# Shaping a minibinder for the flagellar protein FlgC

The starting design is a 67-residue minibinder whose four helices lie against a largely helical face of FlgC, a flagellar biosynthesis protein from Sphingomonas.

Target sequence: MIATNIALTGVQASVARINVSAQNVANANTTGETAKAVTAASAIGKTVNHAYQPIAIYQAAAAAGGVNAKPVPAVPGTQMRYDPESQDADADGNIEAPDVDLASEDVEQRKALFSFRANLSVLRTQDQMMGSLLDTRV

Starting design: RHHMLRRLARLIHKAKDQGGASPADIREILRLLREGGKSVEEILLAYTADRPEKRQKVIRRTIRASQ

In silico complex, binder last:
Amino acid sequence: MIATNIALTGVQASVARINVSAQNVANANTTGETAKAVTAASAIGKTVNHAYQPIAIYQAAAAAGGVNAKPVPAVPGTQMRYDPESQDADADGNIEAPDVDLASEDVEQRKALFSFRANLSVLRTQDQMMGSLLDTRV
Amino acid sequence: RHHMLRRLARLIHKAKDQGGASPADIREILRLLREGGKSVEEILLAYTADRPEKRQKVIRRTIRASQ
């Protein structure tokens, strides 16, 4: 029971990490306009193209054992980049780009997938133990 | 098959929301893992199936690279 609930939190945390990382990777090139351009557009009521805001995971030990993982905005989430050819470039030639490190995201996804597999293995082991108990009682 | 995997995902989410699974929910989770859980990758993809296709493609790529 306790090991099963701990493993369930691990599955949930691993899925959260995989989803967040996959979303960051999928949107790593979703650039937008700078804060300066946003302020200028707001002054004249013009809509702007916003850069993708990357997501991070905050994970803490749960009181009942196991972990709680929740998505939070990454800080800093975007960075200014010089790209005067971009349709999002401001007067200075700058854009906002998501601060996503593809190599770091790859490592995170591999670690999260490994943890997912490990926690599923624990759940399957608990199932085998429960099945053995039922056999001896019938 | 898709129904079993979606039900598994709902039960795991319910367990998080409740701070742990009830004994009845634990039995159902274990049953679904026994019947549907031959492929870890299928479970992960079912658990994330309601996500944007772009994200699903990244997840599939990661699974392939880890094999």

The binder's first two helices meet the target around Leu8 and Leu123. Its third covers a hydrophobic patch that includes Ile18, Phe116 and Leu120, and its fourth runs past Ala22, Val25 and Ala26. Salt bridges reach the target's Arg117 and Asp127.

All structures and outcomes here are computed rather than measured, with binding judged by how a structure prediction model rates each variant's interface.

## 1. Arg34Ile

What happens when Arg34Ile removes a charge from the binder's second helix? Computed binding goes down. Arg34 forms a salt bridge with the target's Asp127, which isoleucine cannot do. That loss is a likely cause, though the model cannot place the variant reliably. The start remains the working design.

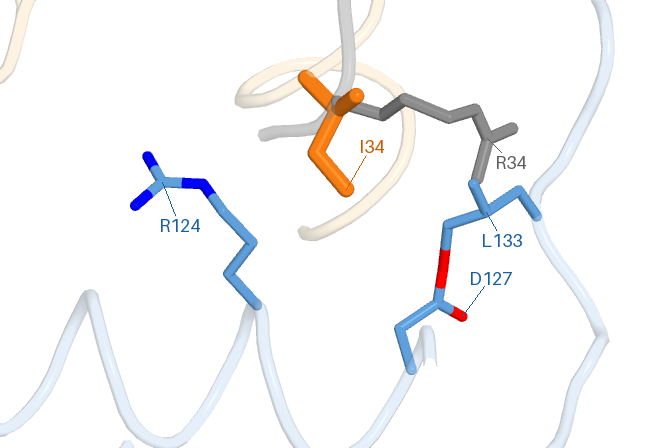
Arg34Ile beside target Arg124, Asp127 and Leu133, with the old side chain gray, the new one orange and the target's residues blue. Each close-up shows one of several predicted models, with close polar atoms joined by dashes; some don't hold up in repeat predictions, and the text doesn't count them.

## 2. Ala21Glu

How does a binder loop respond to Ala21Glu? The variant ranks worse, so alanine stays. The backbone of Ala21 hydrogen-bonds to the target's Asn5, and so close an approach may leave little room for a longer, charged side chain. The variant's structure is too uncertain to confirm this.

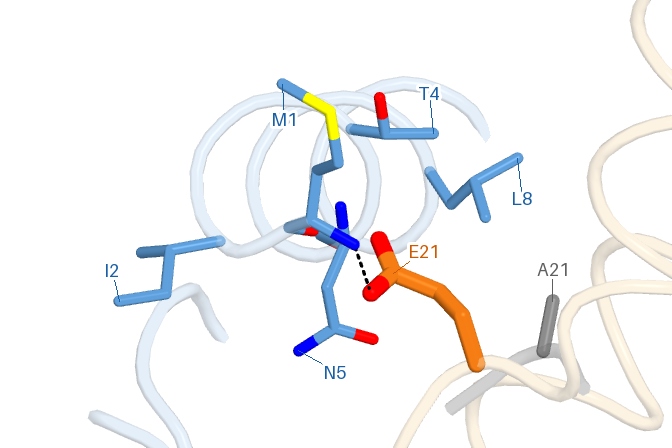
Ala21Glu near target Met1, Thr4, Asn5 and Leu8.

## 3. Val40Pro

What does Val40Pro do near the start of the binder's third helix? It is predicted to boost binding and joins the working design. Proline rests against the same target residues as valine: Phe116, Arg117 and Leu120. Although it disrupts the middle of a helix, proline often suits the first turn, so it may steady this segment while preserving the hydrophobic contact.

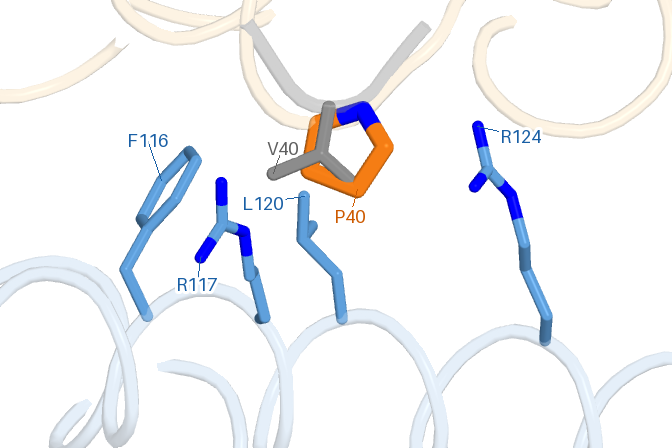
Val40Pro with target Phe116, Arg117 and Leu120.

## 4. Leu44Trp

And Leu44Trp, one turn along that helix? It scores far below the working design and is dropped. Leu44 nestles against the target's Ile18 and Phe116. No dependable arrangement emerges with tryptophan, but its double ring is plausibly too large for the space that leucine fills.

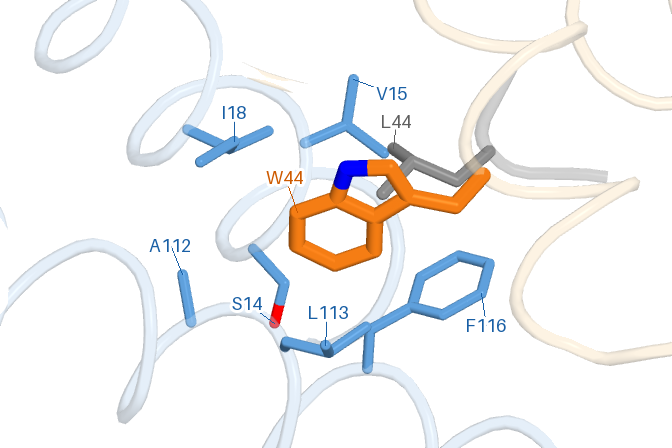
Leu44Trp among target Val15, Ile18, Leu113 and Phe116.

## 5. Ser66Asn

Does Ser66Asn matter at the end of the binder's fourth helix? It ranks about the same, and serine stays. Serine hydrogen-bonds to the target's Arg117, while asparagine has a backbone hydrogen bond with that residue and also touches Arg110. One polar arrangement seems about as useful as the other.

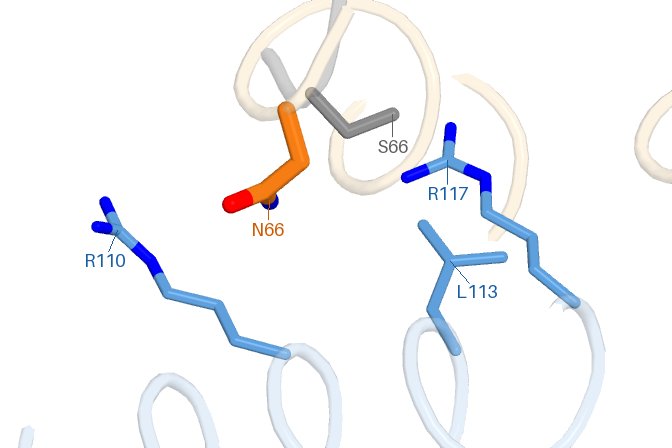
Ser66Asn alongside target Arg110, Leu113 and Arg117.

## 6. Glu41Asp

What if Glu41Asp shortens an acidic side chain in the third helix? Computed binding holds roughly steady, and glutamate is retained. Both acids form a salt bridge with the target's Arg117, suggesting that either length will serve. The binder's Ile43 and Ile63 gain contacts with target Leu120 and Leu113, respectively, without a clear benefit.

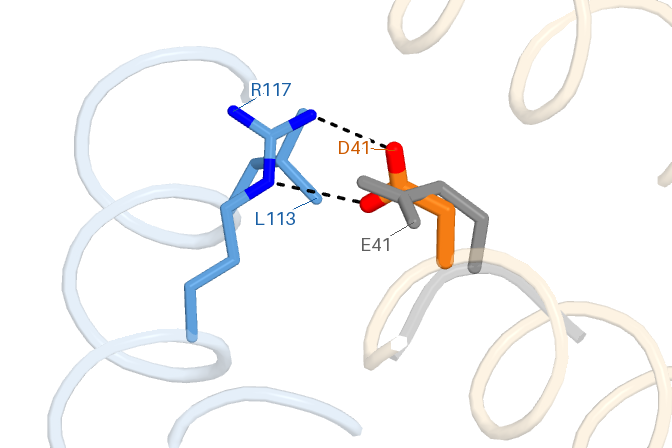
Glu41Asp with target Leu113 and Arg117.

## 7. Val58Tyr

How does Val58Tyr fare in the fourth helix? It is predicted to diminish binding and is set aside. Valine fits against the target's Ala22, Val25 and Ala26, a patch of small nonpolar side chains. A tyrosine ring may hold the helices apart, although the model offers no trustworthy placement for this variant.

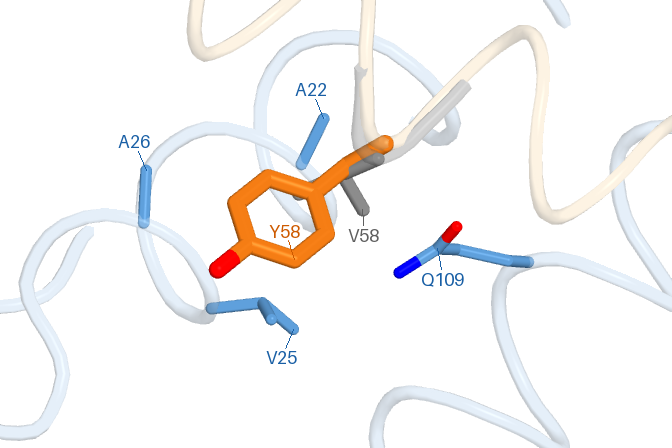
Val58Tyr facing target Ala22, Val25 and Ala26.

## 8. Ile26Gln

What follows when Ile26Gln puts a polar group in the second helix? The variant ranks better and becomes the working design. Glutamine keeps isoleucine's contacts with the target's Met1 and Thr4 and adds a hydrogen bond to the Met1 backbone. An amide may suit this end of the target chain, where backbone groups are available as partners.

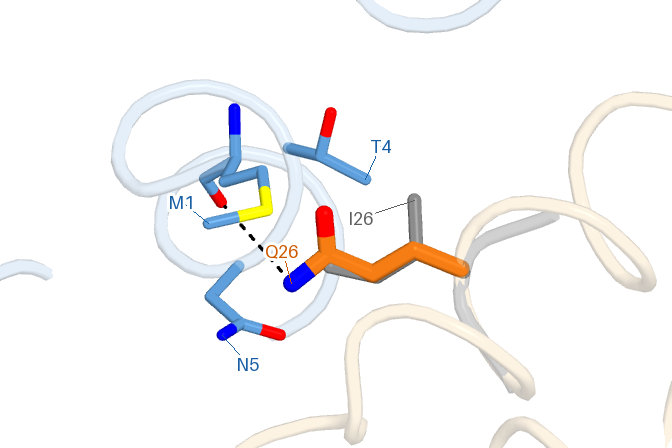
Ile26Gln beside target Met1, Thr4 and Asn5.

## 9. Val58Met

What about a flexible side chain at position 58, through Val58Met? Computed binding goes down sharply, so valine stays. Methionine still meets the target's Ala22 and Val25 but loses Ala26, and the binder's Arg34 loses its close packing against target Asp127. Taken with the tyrosine result, this suggests that the site prefers a compact side chain.

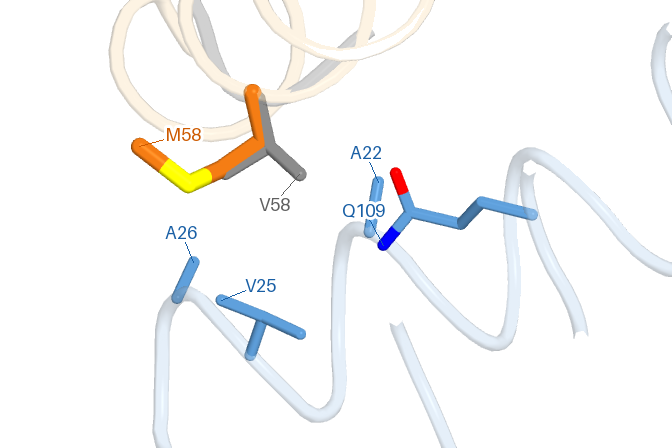
Val58Met facing target Ala22, Val25 and Ala26.

## 10. Gln26Glu

How does Gln26Glu, which trades an amide for an acid, affect the second helix? It scores below the working design, which keeps glutamine. Glutamate touches the target's Thr4 but loses both the packing and the hydrogen bond at Met1. Its side chain cannot donate a hydrogen bond, and its charge may be costly to shield from water.

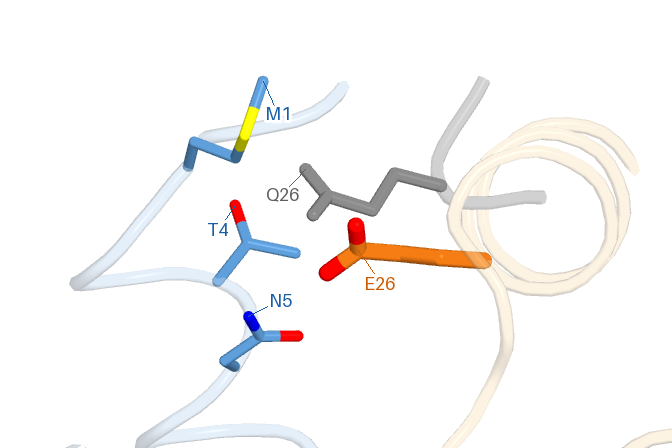
Gln26Glu beside target Met1, Thr4 and Asn5.

## 11. Arg51Gln

What comes of Arg51Gln, in the loop before the fourth helix? The ranking hardly moves, and arginine stays. Either residue only grazes the target's Asn19. The binder's Gln26 also loses its hydrogen bond to target Met1 at no evident cost, so that bond alone may not explain glutamine's advantage at position 26.

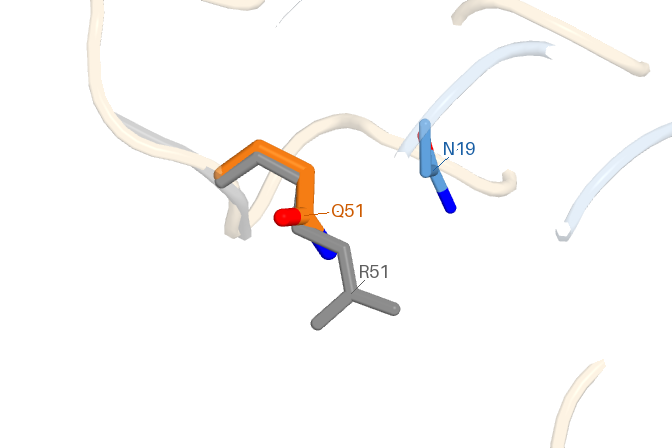
Arg51Gln near target Asn19.

## 12. Ile63Trp

Where does Ile63Trp, in the fourth helix, leave the design? It ranks far worse and is not kept. Ile63 makes only glancing contact with the target's Leu113, so there is little direct interaction to lose. Tryptophan may crowd the interface or disturb the binder's own fold, but the modelled complex is too uncertain to tell.

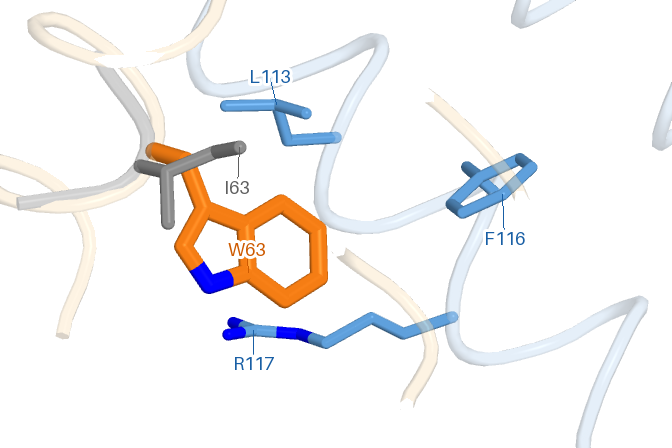
Ile63Trp with target Leu113, Phe116 and Arg117.

## 13. Ile12Val

Does removing one carbon with Ile12Val make a difference in the first helix? It is predicted to diminish binding, so isoleucine remains. Both residues touch the target's Gln12 and make a backbone hydrogen bond with it. These unchanged contacts do not explain the decline.

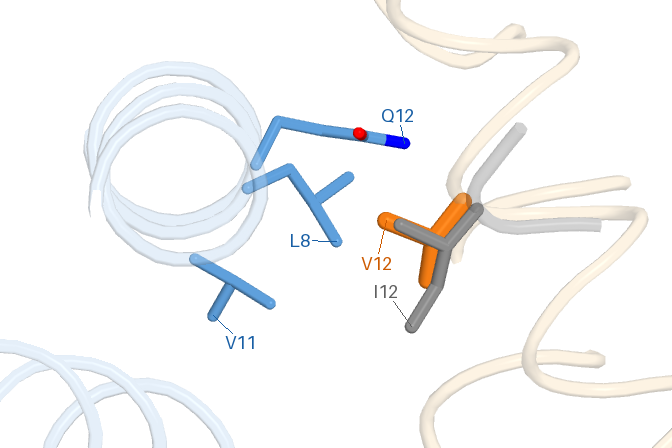
Ile12Val near target Leu8, Val11 and Gln12.

## 14. Leu44Tyr

What does Leu44Tyr bring to the third helix? Computed binding falls steeply, and leucine stays. Tyrosine keeps the contacts with the target's Ile18 and Phe116, reaches Val15 and hydrogen-bonds to Asn19. More contacts need not mean a better fit: as with tryptophan, a large ring may strain the way the helices meet.

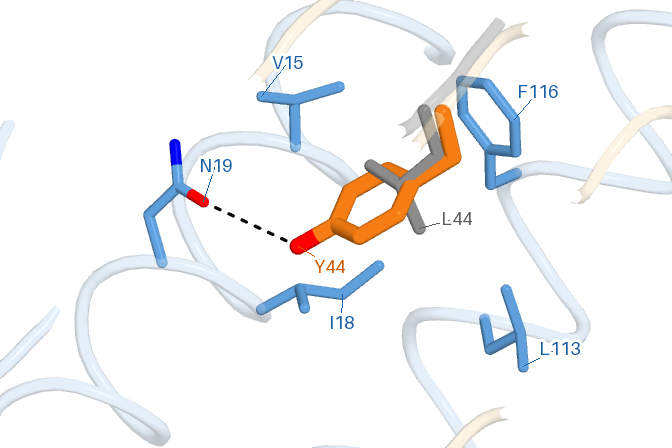
Leu44Tyr among target Val15, Ile18, Asn19 and Phe116.

## 15. Ser66Asn

How does Ser66Asn behave now that the binder carries Gln26? It again scores about level with the working design and is not adopted. This time asparagine leans on the target's Arg110 without replacing serine's hydrogen bond to Arg117. That bond at the binder's tip appears to contribute little.

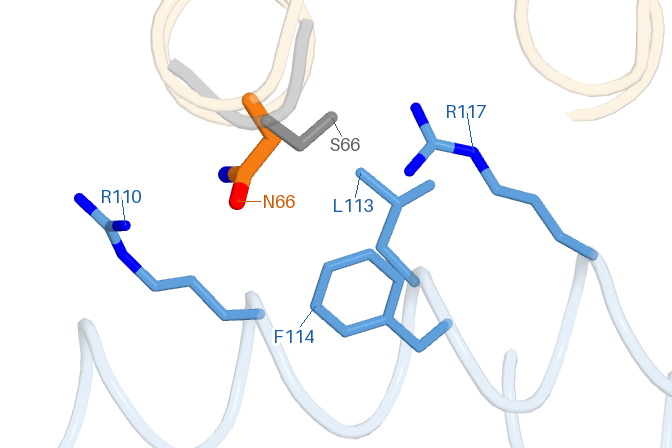
Ser66Asn alongside target Arg110, Leu113, Phe114 and Arg117.

## 16. Arg55Val

What happens when Arg55Val puts a short nonpolar residue in the fourth helix? Computed binding goes up, and the change is carried forward. Valine keeps contact with the target's Ala22 and Gln23, giving up arginine's contact with Asn19 and its hydrogen bond to Gln23. The binder's Arg51 now settles against Asn19. The smaller side chain may let the helices sit more comfortably while making room for that neighbor.

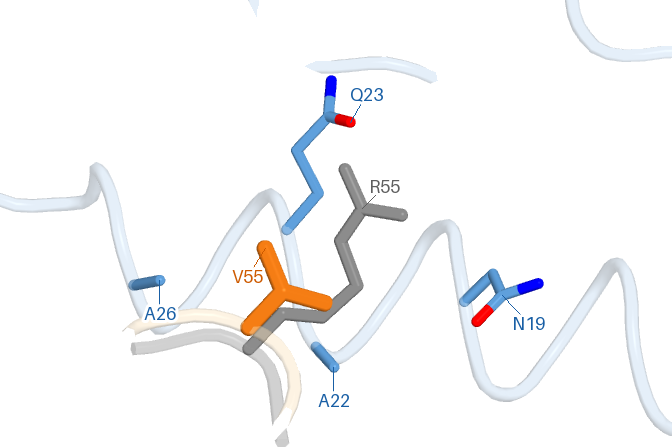
Arg55Val facing target Asn19, Ala22, Gln23 and Ala26.

## 17. Lys38Phe

And Lys38Phe, in the loop between the second and third helices? It scores above the working design and is kept. Both residues make a backbone hydrogen bond to the target's Arg124. Elsewhere, binder Ile43 gains contact with target Leu120 and binder Leu44 with target Val15, while binder Ile29 leaves target Leu8. The benefit may come from this resettling, or from removing a positive charge near Arg124.

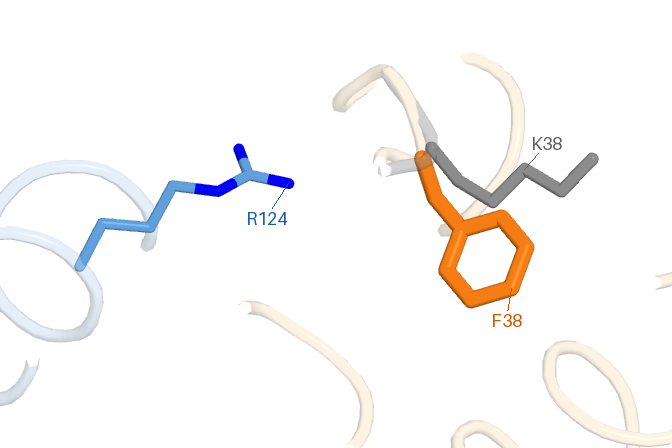
Lys38Phe beside target Arg124.

## 18. Ile59Ala

What is the effect of Ile59Ala in the fourth helix? The variant ranks far worse, and isoleucine is retained. Ile59 lies against the target's Ile18 and Ala22, whereas alanine merely brushes Ala22. The change probably leaves a hollow in the hydrophobic interface, and renewed contact between binder Ile29 and target Leu8 does not compensate.

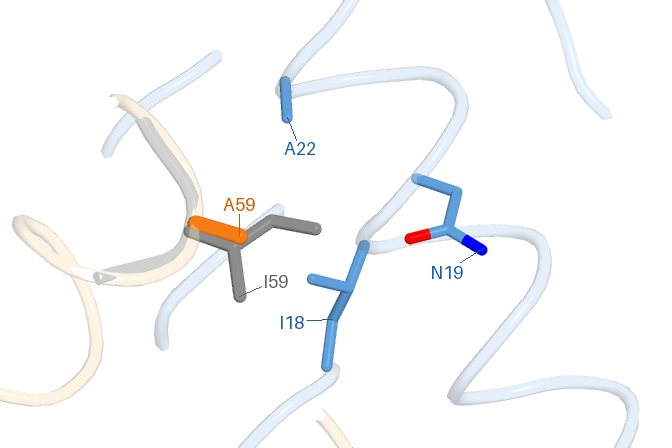
Ile59Ala with target Ile18, Asn19 and Ala22.

## What FlgC wants from a binder

The best design overall carries Ile26Gln, Lys38Phe, Val40Pro and Arg55Val. It ranks far better than the start, and its interface is predicted with confidence.

Final design: RHHMLRRLARLIHKAKDQGGASPADQREILRLLREGGFSPEEILLAYTADRPEKVQKVIRRTIRASQ

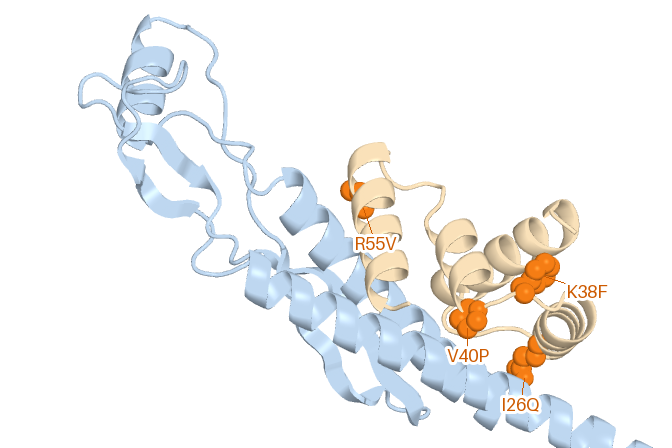
The final complex, with the target pale blue, the binder pale orange and the side chains that differ from the start as orange spheres.

The predictions favor a hydrophobic center built from closely sized aliphatic side chains. The binder's Leu44 meets target Val15, Ile18 and Phe116, its Ile59 meets Ile18 and Ala22, and its compact Val55 and Val58 cover the stretch from Ala22 to Ala26. Proline suits binder position 40, against target Phe116, Arg117 and Leu120, and isoleucine is preferred to valine at position 12.

Around that center, they favor a neutral amide at binder position 26, phenylalanine over lysine at 38, and arginine at 34 opposite target Asp127. Either acid at 41 can pair with target Arg117, while binder positions 51 and 66 tolerate the polar replacements tried.

The changes to avoid, by these predictions, are large aromatic rings at binder positions 44, 58 and 63, methionine at 58, alanine at 59, isoleucine at 34, and glutamate at 21 or 26. The largest computed losses all come from altering the size of a side chain that is already hydrophobic.